Engineer: The target is an M67 family metallopeptidase from Acidimicrobiales: MLHLDPAARDLLVAHALGGYPDEACGLLGGRVLEGLDPDGLPRATVEAFVPTRNHDASSRTYTIGPEGFLAADRQLDPLGLDQVGVAHSHTHSEAWPSETDVDKADNPLLEGWHYVIVSLRDPSPVLRSFLLAGRRVREEEVVLGRSGA

The starting nanobody is: QVQLVESGGSLVQPGGSLRLSCAASGRTISKYLMGWFRQAPGKEREFVAAIDHSGDSTNYADSAKGRFTLSRDNTKNTVYLQMNSLKPDDTAVYYCAAIFSFDIVVPAEYYAYWGQGTQVTVSS

Here is the predicted structure of the unmutated complex.
Amino acid sequence: MLHLDPAARDLLVAHALGGYPDEACGLLGGRVLEGLDPDGLPRATVEAFVPTRNHDASSRTYTIGPEGFLAADRQLDPLGLDQVGVAHSHTHSEAWPSETDVDKADNPLLEGWHYVIVSLRDPSPVLRSFLLAGRRVREEEVVLGRSGA
Amino acid sequence: QVQLVESGGSLVQPGGSLRLSCAASGRTISKYLMGWFRQAPGKEREFVAAIDHSGDSTNYADSAKGRFTLSRDNTKNTVYLQMNSLKPDDTAVYYCAAIFSFDIVVPAEYYAYWGQGTQVTVSS
Repeated sequence: MLHLDPAARDLLVAHALGGYPDEACGLLGGRVLEGLDPDGLPRATVEAFVPTRNHDASSRTYTIGPEGFLAADRQLDPLGLDQVGVAHSHTHSEAWPSETDVDKADNPLLEGWHYVIVSLRDPSPVLRSFLLAGRRVREEEVVLGRSGA
Repeated sequence: QVQLVESGGSLVQPGGSLRLSCAASGRTISKYLMGWFRQAPGKEREFVAAIDHSGDSTNYADSAKGRFTLSRDNTKNTVYLQMNSLKPDDTAVYYCAAIFSFDIVVPAEYYAYWGQGTQVTVSS
């Protein structure tokens, strides 16, 4: 279950629209919450979105470079927030992880990460969130709400 | 907050050896790329060596290759730089640095966390 701050959502969607027709990407800042949701999934907040450059410059793939990770640490550390996941856009497909997305998530460094996808295929952007541990796609509930207060 | 503290810098004779340590606190470094850089007076900071999060991949500057060995102990939250066959040109302040990165080759300006440095002097 992902508790997504509306301001972070808005910034993410704006960044996704600004990257069209290329995939946009960025890092999710928040907190890992104790316990599991009713479906047995990890719980987290997303209180910040850190826009990053897509080094692939591609409508089909994305890569975050070291400058993006540096920017996230510099923005999130003063706020006491952790990197809890990644977001990227799909410019021409639904908000569902591709085989490439699942392959990239199969990395021990990314254990416990939440994967937010914003689809720009339809006139209104569609946002969904996933857990990809063990190469298994599990969609999680996204709860929009005010973070921290 | 990650804090990095270097130690082991000393005055040594040419041909001597030193072991530098970098102890991290505040956060585990088990997911971090760890690097060593050095800066001699009046020169730009230069890359020495980097080791990936697991210790399986290392990268060395040409000036360090064959003489320096970088290792890590994630259970002690520490990285080590063993420096052998030291030369006067190795005289510098040595800095430990950390970044979350999938690439082992990362320019110095992208490292997020830096130690205060430890002085190595190789006296002729």

With each chain numbered sequentially, rather than by an antibody scheme, how does the binder sit?

Analyst: All structures and binding effects here are computed predictions, not measurements. The binder's CDR3 dominates: F100 and F102 cover a hydrophobic patch around target F69 and L109, while Y110 and Y113 lie along a target helix. From CDR1, R27 reaches the target's acidic D77 and D82.

Engineer: Binder K31, in CDR1, rests against target L109. Does K to M at position 31 leave binding intact?

Analyst: Yes, predicted binding is essentially untouched. Methionine only grazes target L109, suggesting that lysine's packing contributes little. The starting design stays.

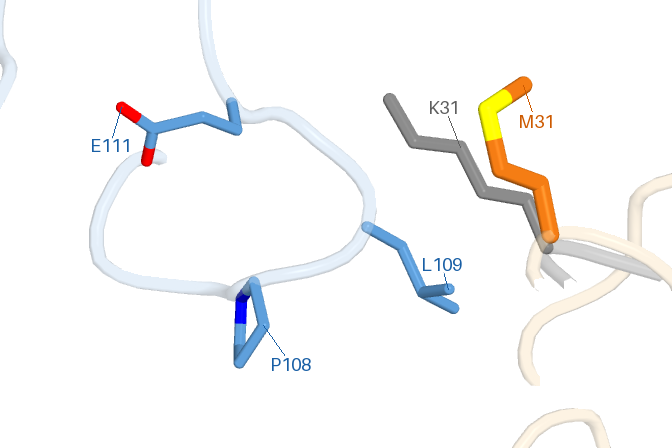
K to M at position 31, with the old side chain gray, the new one orange, and target P108, L109 and E111 blue. The close-ups each come from a single predicted structure, whose polar contacts are dashed; the text follows the consensus of the predictions, so the two can differ.

Engineer: In CDR3, Y110 lies against target P66 and E67, and Y111 brushes target L70. How would you categorise Y to R at position 110 with Y to L at 111?

Analyst: Strongly affinity-reducing, by prediction. No reliable pose emerges, so contacts cannot explain the loss, and this pair alone cannot separate the mutations' effects.

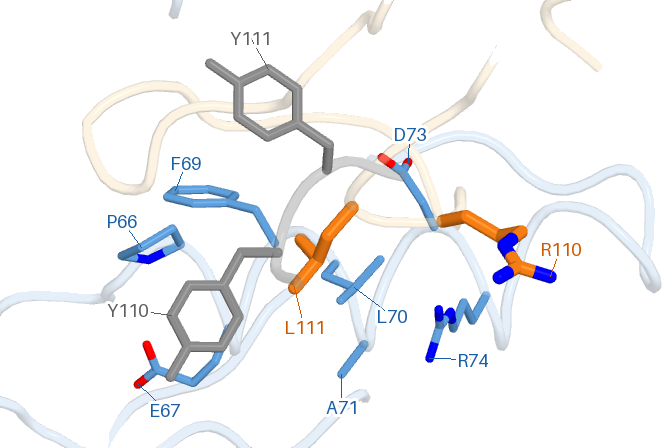
Y to R at position 110 and Y to L at 111, overlaid on the earlier pose near target P66, E67 and L70.

Engineer: Binder R27 forms salt bridges with target D77 and D82. Could you help me understand how R to I at position 27 affects recognition?

Analyst: Predicted recognition suffers. Isoleucine finds no lasting contact, and binder Y113 loses its packing against target D77. This acidic patch probably favors a positive partner.

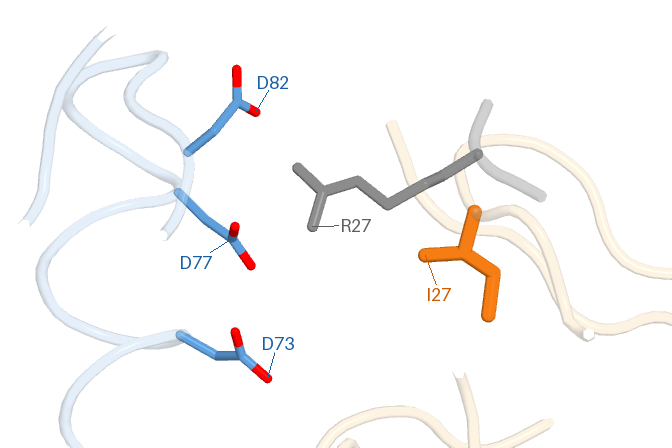
R to I at position 27, with target D73, D77 and D82.

Engineer: At that same salt-bridging site, is the variant with R to K at position 27 worse than the best design so far?

Analyst: No, it is predicted to bind better, and it is carried forward. Lysine keeps the bridge to target D82. Binder K31 gains a hydrogen bond to the target's E111 backbone, while binder Y32 packs against target D73 and Y113 hydrogen-bonds to it. Binder I99 leaves target F69 and L70. A shorter positive side chain may let the loops settle differently.

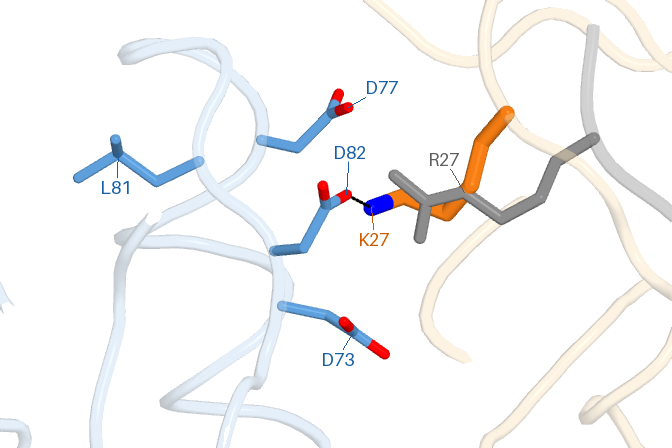
R to K at position 27, with target D73, D77 and D82.

Engineer: Binder L33, in CDR1, has no stable target contact, while Y110 meets target P66 and E67. Does L to I at position 33 with Y to E at 110 leave binding intact?

Analyst: No, it severely impairs modelled binding, leaving no dependable pose. Repulsion between the new glutamate and target E67 is plausible, though neither mutation is isolated.

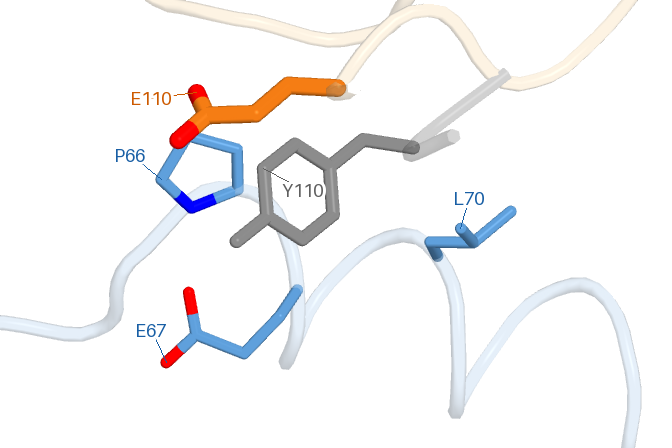
Y to E at position 110, with target P66, E67 and L70.

Engineer: Categorise Y to R at position 110 alone, replacing the ring against target P66 and E67.

Analyst: Strongly affinity-reducing in the prediction, again with an uncertain pose. Arginine is therefore enough to do harm without the mutation at 111. With both charges faring badly, the site probably prefers uncharged packing.

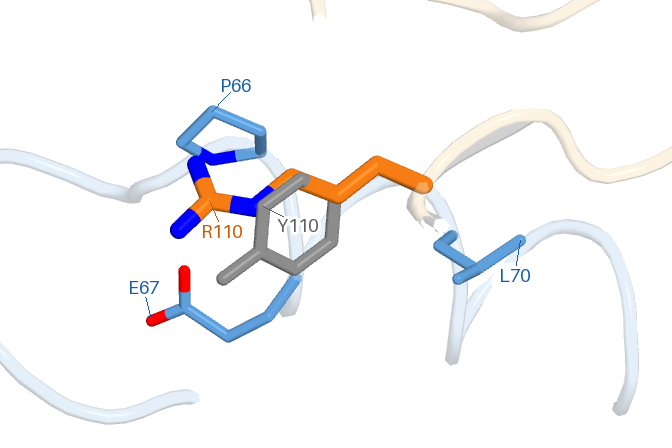
Y to R at position 110, with target P66, E67 and L70.

Engineer: Binder Y113 touches target D73 and D77, hydrogen-bonding to D73. I wonder how Y to H at position 113 affects recognition.

Analyst: Predicted recognition looks essentially the same, so tyrosine stays. Histidine makes the same contacts, which may explain the tolerance. Binder I99 regains target L70, while binder Y32 loses its packing against target D73.

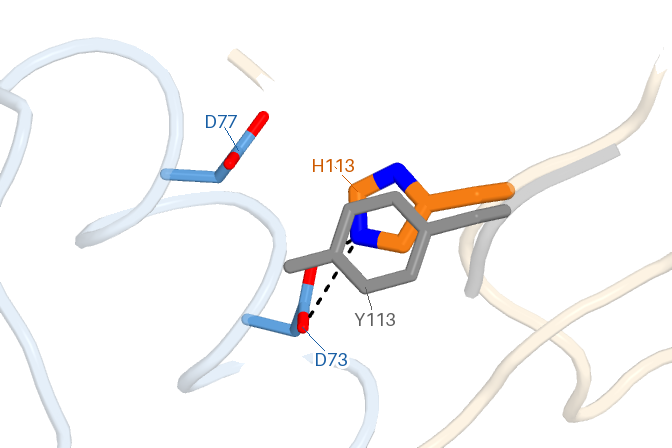
Y to H at position 113, with target D73 and D77.

Engineer: In CDR3, F102 contacts target F69, L109 and L110, and A112 touches target D73. Is the variant with F to I at position 102 and A to P at 112 worse than the best design so far?

Analyst: Yes, its computed binding is far worse. Isoleucine keeps both target leucines but loses F69, and proline meets target L70 instead of D73. Binder K27 gains a bridge to target D77, but binder V2, K31 and Y32 each lose an interaction. Either the missing aromatic ring or proline's backbone constraint could be responsible.

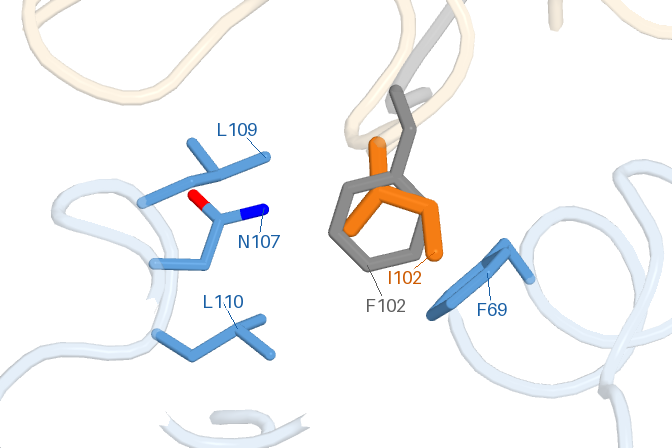
F to I at position 102, with target F69, L109 and L110.

Engineer: Binder F102 covers that hydrophobic patch, E109 in CDR3 skims target L70, and Y110 meets target P66 and E67. Do F to L at position 102, E to H at 109 and Y to F at 110 leave binding intact?

Analyst: No, together they impair predicted binding. Leucine reaches only target L109, while the other two positions keep their contacts. Binder K27 and Y113 gain polar links to target D77, but binder V2 loses its own and Y32 loses target D73. Poorer coverage of the patch is a plausible, unproven cause.

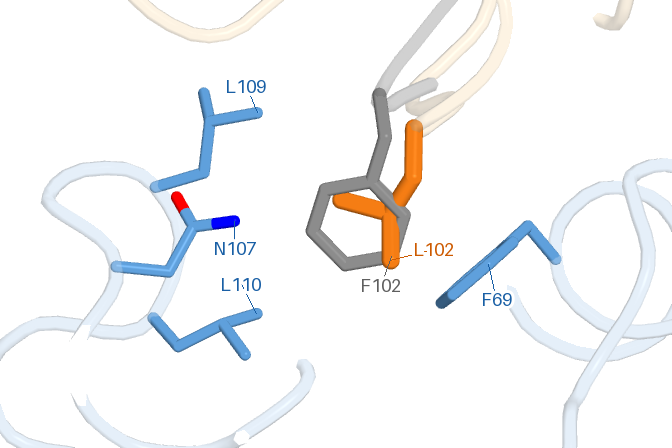
F to L at position 102, with target F69, L109 and L110.

Engineer: Back to binder Y113, which lies over target D73 and D77 and bonds to D73. Categorise Y to W at position 113.

Analyst: Affinity-neutral as modelled, so it is not kept. Tryptophan covers both aspartates and hydrogen-bonds to D77 instead, while binder A112 loses target D73. The site seems to accept rings of different sizes.

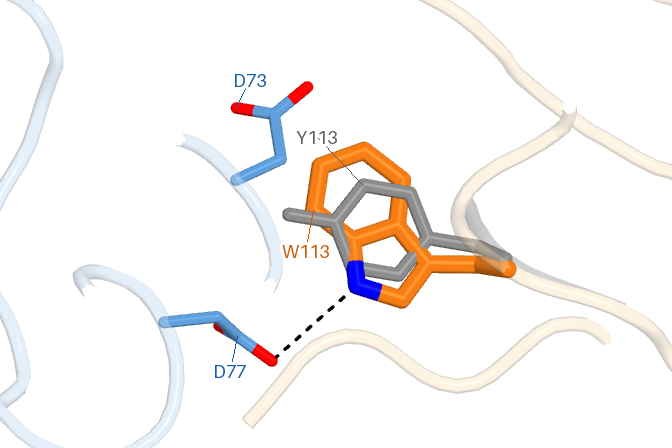
Y to W at position 113, with target D73 and D77.

Engineer: Binder Y110 meets target P66 and E67, and Y113 those aspartates. Help me understand what Y to M at position 110 with Y to H at 113 does to recognition.

Analyst: Recognition is predicted to suffer. Methionine keeps both partners, and histidine bonds to target D73 but packs only against D77. Binder Q1 gains packing against target D77, and Y32 loses it against D73. Histidine alone is neutral, so suspicion falls on the flexible methionine or the combination.

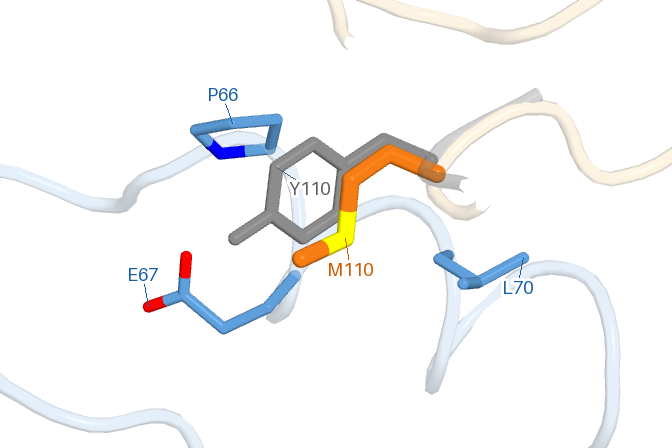
Y to M at position 110, with target P66, E67 and L70.

Engineer: Take Y to I at position 110, again replacing the ring on target P66 and E67. Is this variant worse than the best design so far?

Analyst: Yes, it is expected to bind far worse. Isoleucine keeps target P66 but trades E67 for L70, and binder V2 loses its backbone hydrogen bond to target D77. Hydrophobicity alone seems insufficient, and branching next to the backbone may fit poorly.

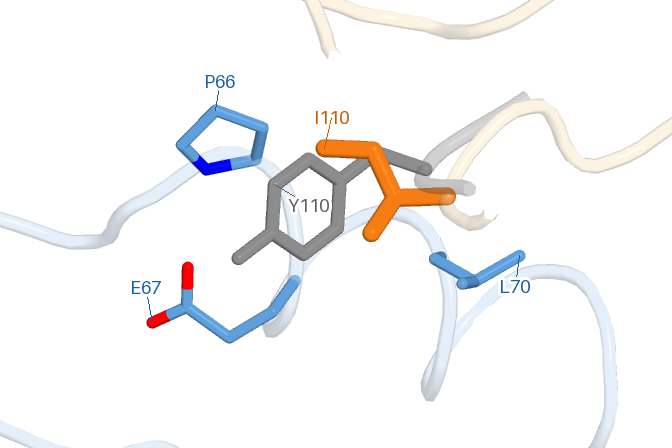
Y to I at position 110, with target P66, E67 and L70.

Engineer: In CDR1, I29 makes no consistent target contact, while K31 touches target L109 and bonds to the E111 backbone. Binder Y110 still meets target P66 and E67. Do I to L at position 29, K to R at 31 and Y to F at 110 leave binding intact?

Analyst: Yes, and they improve predicted binding, giving the new best design so far. Arginine packs against target L109 and E111 and hydrogen-bonds to both backbones. Leucine still has no lasting contact, and phenylalanine keeps tyrosine's partners. Binder K27 switches from target D82 to D73 and D77, and binder Y113 bonds to D77. Arginine's extra hydrogen-bond donors may help, but the credit belongs to the set.

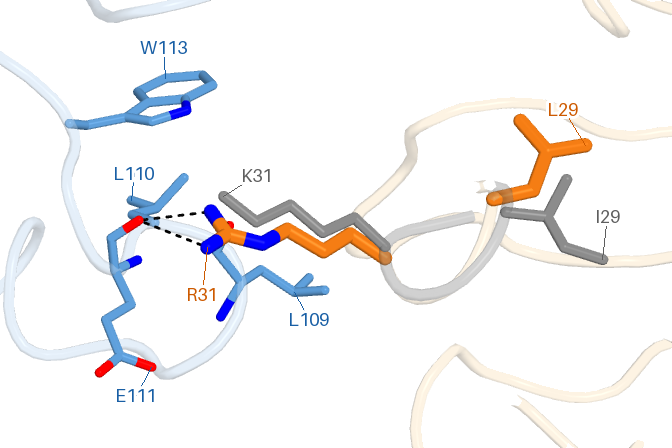
K to R at position 31 and I to L at 29, with target L109, L110, E111 and W113.

Engineer: Binder F110 now rests on target P66 and E67, and Y113 covers target D73 and D77, bonding to D77. Categorise F to L at position 110 with Y to F at 113.

Analyst: Affinity-enhancing by prediction, and both are kept. Each retains its packing partners, although position 113 loses its hydrogen bond. In the binder's framework, Q1 gains target D77 and P78, and V2 regains its backbone bond to D77, while binder K27 loses its bridge there. Leucine, branching farther out than isoleucine and less flexible than methionine, may suit the helix, but neither mutation is tested alone.

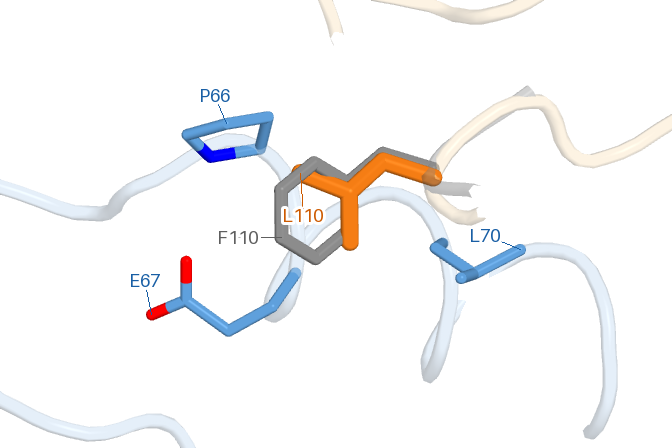
F to L at position 110, with target P66, E67 and L70.

Engineer: Binder F100, in CDR3, nestles among target F69, L109, L110 and W113. I wonder what F to D at position 100 does to recognition.

Analyst: Predicted recognition suffers greatly, and the binder can no longer be placed reliably. Swapping a large ring for a small charged group probably sacrifices central hydrophobic packing. Phenylalanine stays.

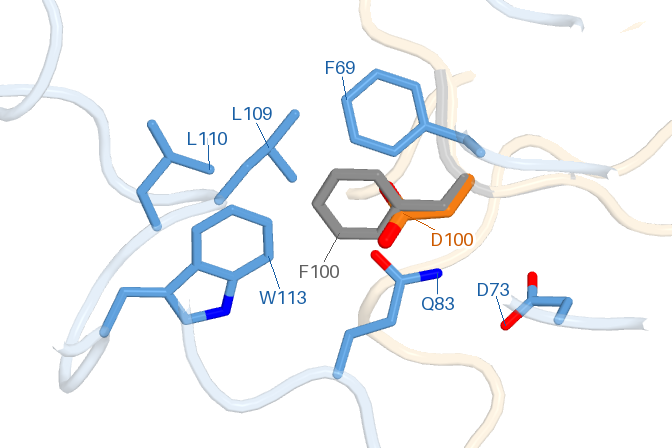
F to D at position 100, overlaid on the earlier pose near target F69, L109, L110 and W113.

Engineer: Which design is best overall?

Analyst: The one carrying K27, L29, R31, L110 and F113. Its interface is confidently modelled, and it is predicted to bind far better than the start: QVQLVESGGSLVQPGGSLRLSCAASGKTLSRYLMGWFRQAPGKEREFVAAIDHSGDSTNYADSAKGRFTLSRDNTKNTVYLQMNSLKPDDTAVYYCAAIFSFDIVVPAELYAFWGQGTQVTVSS

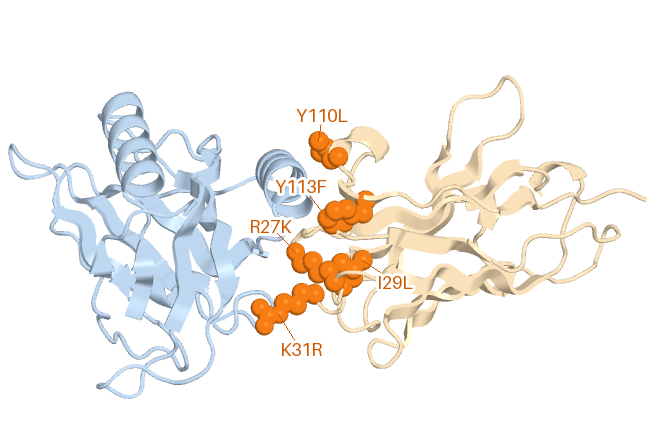
The final complex, with the target pale blue, the binder pale orange, and side chains that differ from the start as orange spheres.

Engineer: What does this target want from a binder?

Analyst: The predictions favor phenylalanines at binder positions 100 and 102, over the target's F69, L109 and L110. They favor lysine at 27 by the target's aspartates and, as part of a combination, arginine at 31 bonding to the target's loop backbone. Binder position 113 accepts several rings against target D73 and D77, apparently without needing a side-chain hydrogen bond. Binder position 110 prefers an uncharged, well-shaped side chain against target P66 and E67: tyrosine or, alongside other mutations, phenylalanine or leucine.

They argue against losing the binder's positive charge at 27, placing aspartate at 100, or putting a charge or isoleucine at 110. Methionine at 110 and aliphatic replacements at 102 also look unfavorable, though that evidence comes only from combined mutations.